Antibody Fv contacts with a MoaD/ThiS family protein

The Fv covered a largely hydrophobic patch of strands, the polar rim around it and the glycine-rich C-terminal tail of a MoaD/ThiS family protein from unclassified Okeania. All structures and binding outcomes described here were computed, and none was measured.

Target sequence: MAIKVNYFAQIKQVVGGIDSETIQLETPCSVKQLVNKLVENHGDSLQNLLLDSSGNLRSTILLVIGDAQIPWNSPVEIKEGDEISLLSPLAGG

Starting Fv: VH: EVQLVESGGGLVQPGGSLRLSCAASGFTLSNTFMNWVRQAPGKGLEWVGFILILDKSHTTEYSTSVKGRFTISRDNSKNTLYLQMNSLRAEDTAVYYCARDDLEEYEAFWGQGTLVTVSS VL: DIQMTQSPSSLSASVGDRVTITCRASSSVELVHWYQQKPGKAPKLLIYDTSNLYSGVPSRFSGSGSGTDYTLTISSLQPEDFATYYCQQFDGTKYTFGQGTKLEIK

Numbering runs sequentially along each chain; antibody residues are marked VH or VL, and unmarked residues are the target's. The patch comprised Phe8, Leu62, Val64 and Leu87, with Lys12 and Arg58 on the rim, while the tail, Pro89 to Gly93, reached between VH and VL. Each mutant was compared with the parent sequence, meaning the best design so far.

(1) The first mutant had lysine in place of VH Ala108, which grazed Leu90 and Gly93; asparagine in place of VL Asp91, which grazed Ser59; and lysine in place of VL Thr93, which had no lasting contact. It scored below the parent sequence. VH Lys108 hydrogen-bonded to the Ala91 backbone and rested against Gly93, but VH Asp101 lost its bond to Leu90, perhaps offsetting the gain.

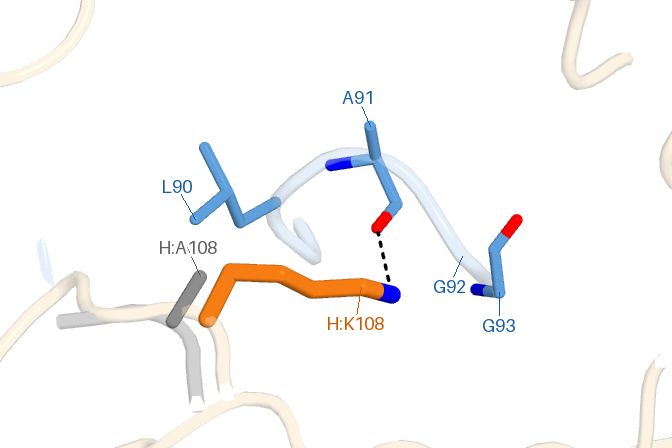
Lysine (orange) in place of VH Ala108 (gray), with target residues Leu90 to Gly93 (blue). These views use one predicted model apiece and draw its polar contacts as dashes; some don't hold up in repeat predictions, and the text doesn't count them.

(2) Valine in place of VL Tyr95, which lay against Ala91 and Gly92, accompanied two peripheral edits: threonine in place of VH Glu107, near Leu90, and asparagine in place of VL Asp91, near Ser59. Weaker binding was predicted. The valine only brushed the tail, and VL Tyr35 and VL Gln88 lost their packing there, suggesting an underfilled pocket.

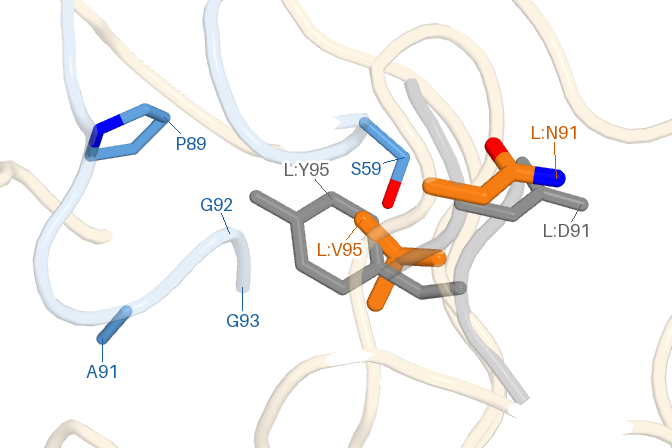
Valine in place of VL Tyr95 and asparagine in place of VL Asp91, with Ser59 and Ala91 to Gly93.

(3) Tyrosine was put in place of VH Leu54, which covered Phe8 and Val64, and serine in place of VL Gly92, whose backbone bonded to Ser59 and Gln69. The mutant scored below the parent sequence. The serine kept both bonds and the tyrosine added one to the Gly66 backbone, but neighboring VH residues lost packing against Leu87 and Asp67. The larger ring may have shifted CDR-H2.

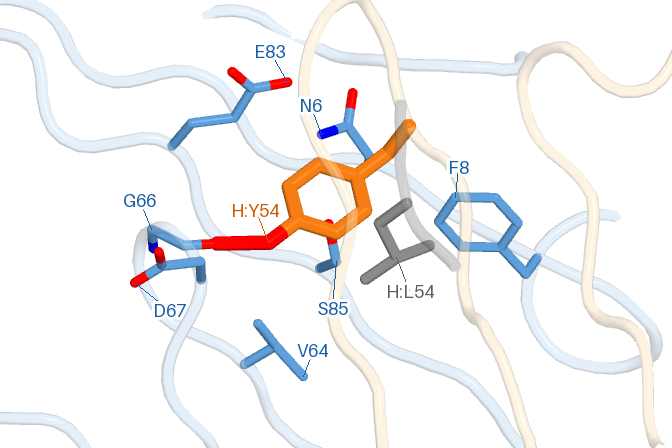
Tyrosine in place of VH Leu54, with Phe8, Val64, Gly66 and Glu83.

(4) Leucine in place of VH Glu105, which had no persistent partner, was paired with glycine in place of VL Asp91, beside Ser59. This Fv was predicted to bind more weakly. Neither new residue gained a contact, and although VL Thr93 now met Gln69, VL Gly92 lost its bond to that residue. A second consecutive glycine may have loosened CDR-L3.

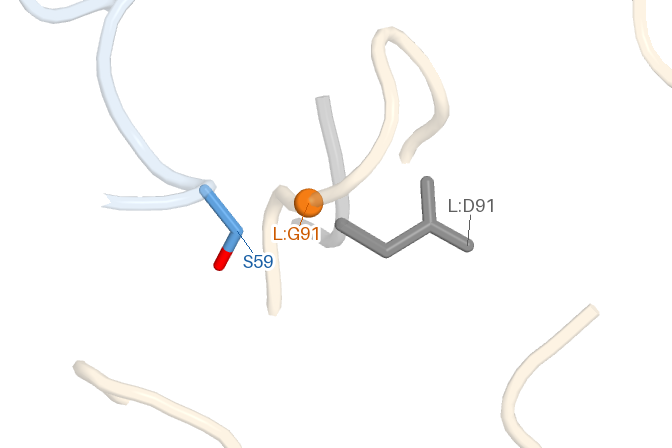
Glycine in place of VL Asp91, with Ser59.

(5) This mutant carried tyrosine in place of VH Phe33, which rested on Pro89; tryptophan in place of VH Leu103, whose backbone bonded to that of Ala9; and serine in place of VL Tyr54, which brushed Leu90. It scored below the parent sequence. The tyrosine also reached Leu87 and the tryptophan spread over Ala9, Gln10, Pro89 and Leu90, but the Ala9 bond and the salt bridge from VH Glu104 to Lys12 disappeared. Extra packing apparently did not repay these polar losses.

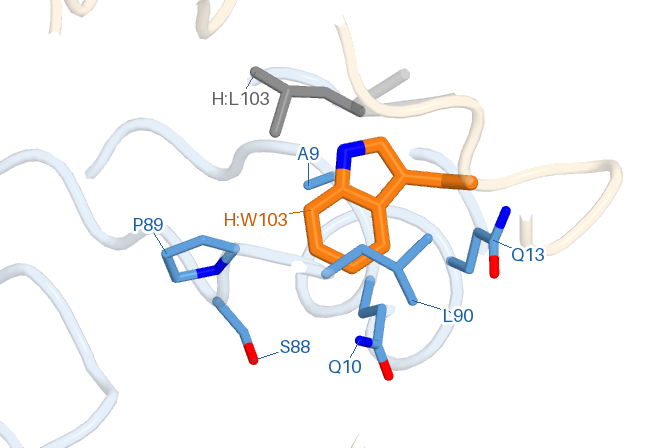
Tryptophan in place of VH Leu103, with Ala9, Gln10, Pro89 and Leu90, the old binder laid onto the new pose.

(6) Methionine in place of VH Leu103, the backbone partner of Ala9, came with arginine in place of VL Gln88, which touched and hydrogen-bonded to Gly92. Predicted binding was far weaker, and the complex could not be modelled reliably. A long, charged side chain probably fitted poorly in the tail pocket, although the methionine was not tested separately.

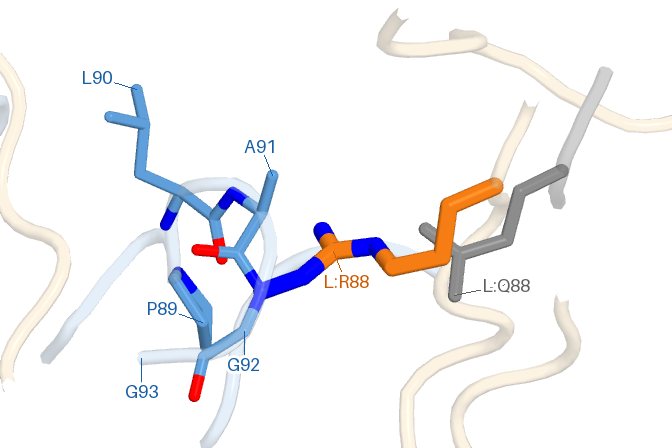
Arginine in place of VL Gln88, with Pro89 to Gly93.

(7) Lysines in place of VH Glu104 and VL Glu30, the salt-bridge partners of Lys12 and Arg58 respectively, were combined with histidine in place of VH Tyr106, which lay on Ala9 and Gln10. The result scored far below the parent sequence and gave no trustworthy binding geometry. Both charge reversals would face positive target residues, making repulsion a plausible cause.

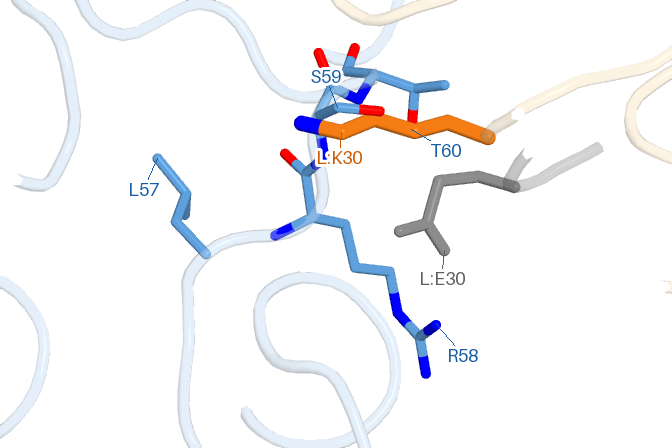
Lysine in place of VL Glu30, laid onto the earlier pose, with Leu57 to Thr60.

(8) The edits were valine in place of VH Tyr106, which contacted Ala9 and Gln10; methionine in place of VL Tyr48, a framework contact of Leu90; and tyrosine in place of VL Gln88, which bonded to Gly92. The mutant was predicted to bind more weakly. Valine and methionine both met Leu90 and the tyrosine touched Gly92, but hydrogen bonds to the backbones of Gln10, Gly92 and Gly93 were lost. Packing again seemed a poor substitute for polar pairing.

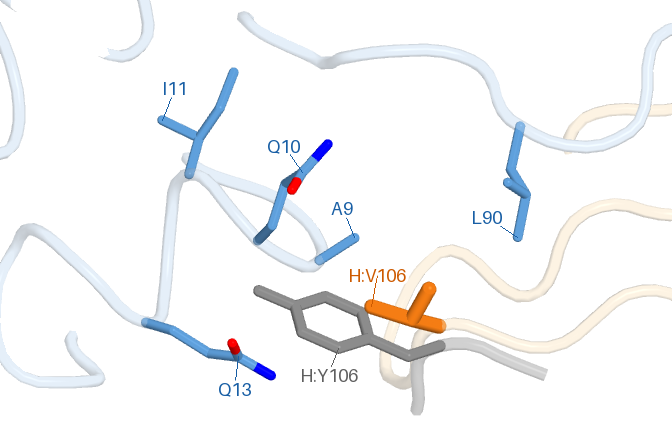
Valine in place of VH Tyr106, with Ala9, Gln10 and Leu90.

(9) Serine in place of VH Thr32, which made no stable contact, joined lysine in place of VH Ala108, near Leu90 and Gly93, and valine in place of VL Tyr95, which lay against Ala91 and Gly92. This combination scored above the parent sequence and replaced it. The lysine bonded to the Gly92 and Gly93 backbones, the valine met Gly93, and VH Asn35 gained a bond to Gly93. The lysine and valine had appeared separately in lower-scoring mutants, so they may have cooperated, with valine making room for the tail to settle against the amine. However, both earlier mutants also carried VL Asn91, and the serine's effect was never isolated.

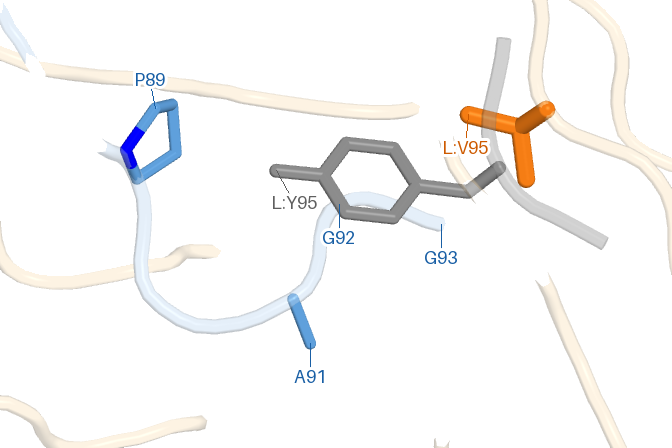
Valine in place of VL Tyr95, with Pro89 and Ala91 to Gly93.

(10) Tyrosine was put in place of VH Asp101, which touched Leu90 and bonded to the Ala91 and Gly92 backbones, and phenylalanine in place of VL Gln88, now bonded to Ala91. The Fv was predicted to bind far more weakly, and its placement was uncertain. The two rings probably crowded the pocket while depriving the tail of hydrogen-bond partners.

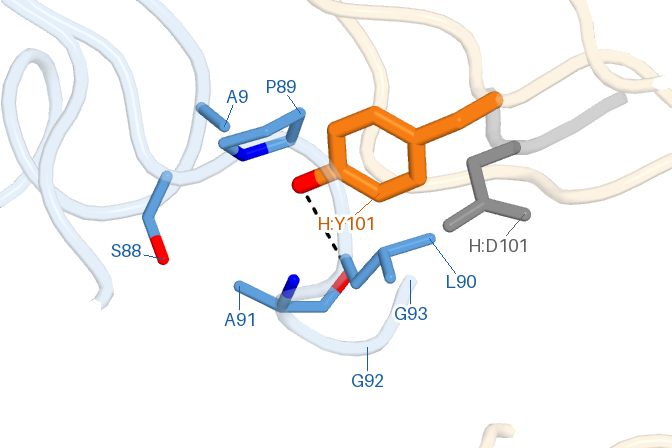
Tyrosine in place of VH Asp101, with Ala9 and Ser88 to Gly93.

(11) CDR-L3 received lysine in place of VL Thr93, now grazing Gln69, and serine in place of VL Lys94, which had no regular target contact. Tighter binding was predicted, and both edits were carried forward. Neither new residue engaged the target, so the contacts did not explain the gain.

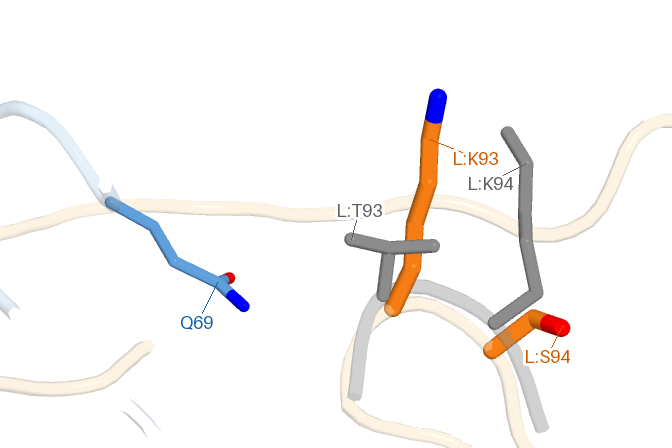
Lysine in place of VL Thr93 and serine in place of VL Lys94, with Gln69.

(12) Threonines were introduced in place of VH Glu107 and VL Leu31, which skimmed Leu90 and Thr60 respectively. Scoring above its predecessor, this mutant became the parent sequence. Neither threonine made a substantial contact, but VH Asp101 regained its bond to the Leu90 backbone and VL Tyr54 closed against Leu90, while VH Tyr106 lost its bond to the Gln10 backbone. The benefit may have come indirectly, through better seating of Leu90.

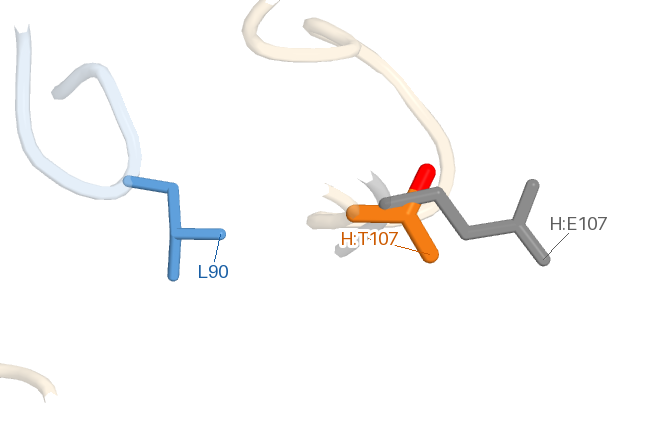
Threonine in place of VH Glu107, with Leu90.

(13) Aspartate in place of VH Phe33, which lay against Pro89 and Gly92, was paired with phenylalanine in place of VH Leu103, still bonded to Ala9. The pair scored far below the parent sequence, and no dependable complex emerged. Exchanging an aromatic wall beside proline for a charge was probably costly, although the added bulk at VH position 103 may have contributed.

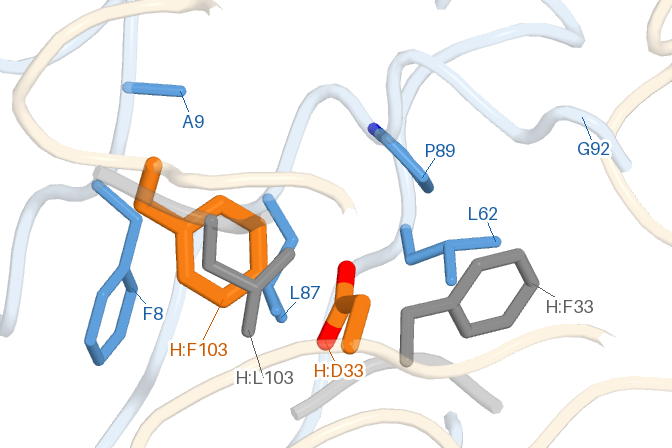
Aspartate in place of VH Phe33 and phenylalanine in place of VH Leu103, with Ala9, Pro89 and Gly92.

(14) This mutant had leucine in place of VH Phe33, which contacted Pro89 and Gly92; alanine in place of VH Lys108, which bonded to both terminal glycines; and aspartate in place of VL Glu30, which paired with Arg58 and touched Thr60 near the like-charged Asp52. It was predicted to bind far more weakly. The aspartate kept the salt bridge and added bonds to Ser59, but the leucine held only Pro89, and the tail lost its bonds from VH Lys108 and VH Asn35. A looser hold on the terminus was the likeliest cause.

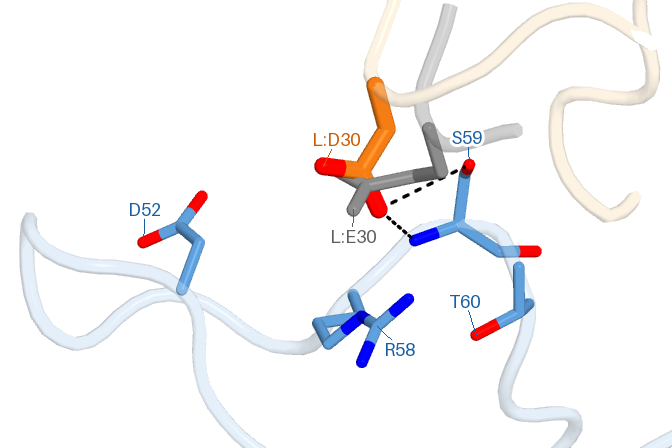
Aspartate in place of VL Glu30, with Asp52, Arg58, Ser59 and Thr60.

(15) Arginine in place of VH Asn31, which leaned on Phe8, accompanied tryptophan in place of VH Glu104, the partner of Lys12. The mutant scored far below the parent sequence and could not be positioned with confidence. Removing the salt bridge while adding bulk and positive charge plausibly disrupted this edge of the site.

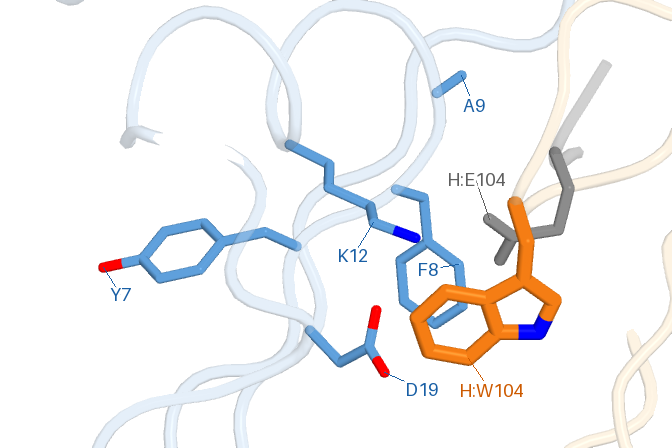
Tryptophan in place of VH Glu104, with Phe8, Ala9 and Lys12.

The best design was mutant 12, which had a confidently modelled interface and was predicted to bind far more tightly than the starting Fv. It carried VH Ser32, VH Thr107 and VH Lys108, together with VL Thr31, VL Lys93, VL Ser94 and VL Val95.

Final Fv: VH: EVQLVESGGGLVQPGGSLRLSCAASGFTLSNSFMNWVRQAPGKGLEWVGFILILDKSHTTEYSTSVKGRFTISRDNSKNTLYLQMNSLRAEDTAVYYCARDDLEEYTKFWGQGTLVTVSS VL: DIQMTQSPSSLSASVGDRVTITCRASSSVETVHWYQQKPGKAPKLLIYDTSNLYSGVPSRFSGSGSGTDYTLTISSLQPEDFATYYCQQFDGKSVTFGQGTKLEIK

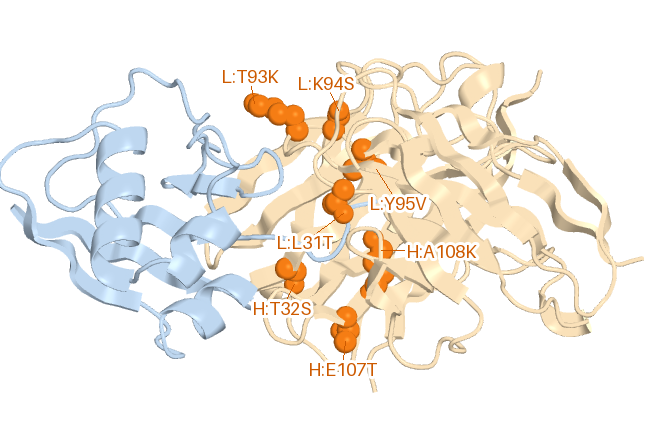
The final complex, with the target pale blue, the Fv pale orange and side chains that differ from the start as orange spheres.

The predictions chiefly favored a snug, polar pocket for the target's tail, although edits always came in groups and individual roles remain inferences. Glycines offer only backbone, and the tail's backbone was held by hydrogen bonds from VH Asn35, VH Asp101, VH Lys108, VL Tyr35 and VL Gln88, with the lysine favored alongside a compact VL Val95. Aromatic VH Phe33 and VL Phe90 flanked Pro89, leucine and tyrosines surrounded Leu90, and VH Leu52 and VH Leu54 covered the hydrophobic strands. At the rim, the favored designs kept acidic VH Glu104 and VL Glu30 opposite Lys12 and Arg58, along with the backbone bonds of VH Leu103 and VL Gly92. The predictions argued against bulky replacements for VH Asp101 or VL Gln88, loss of the ring at VH Phe33, removal or reversal of the rim charges, and extra packing gained at the cost of backbone hydrogen bonds.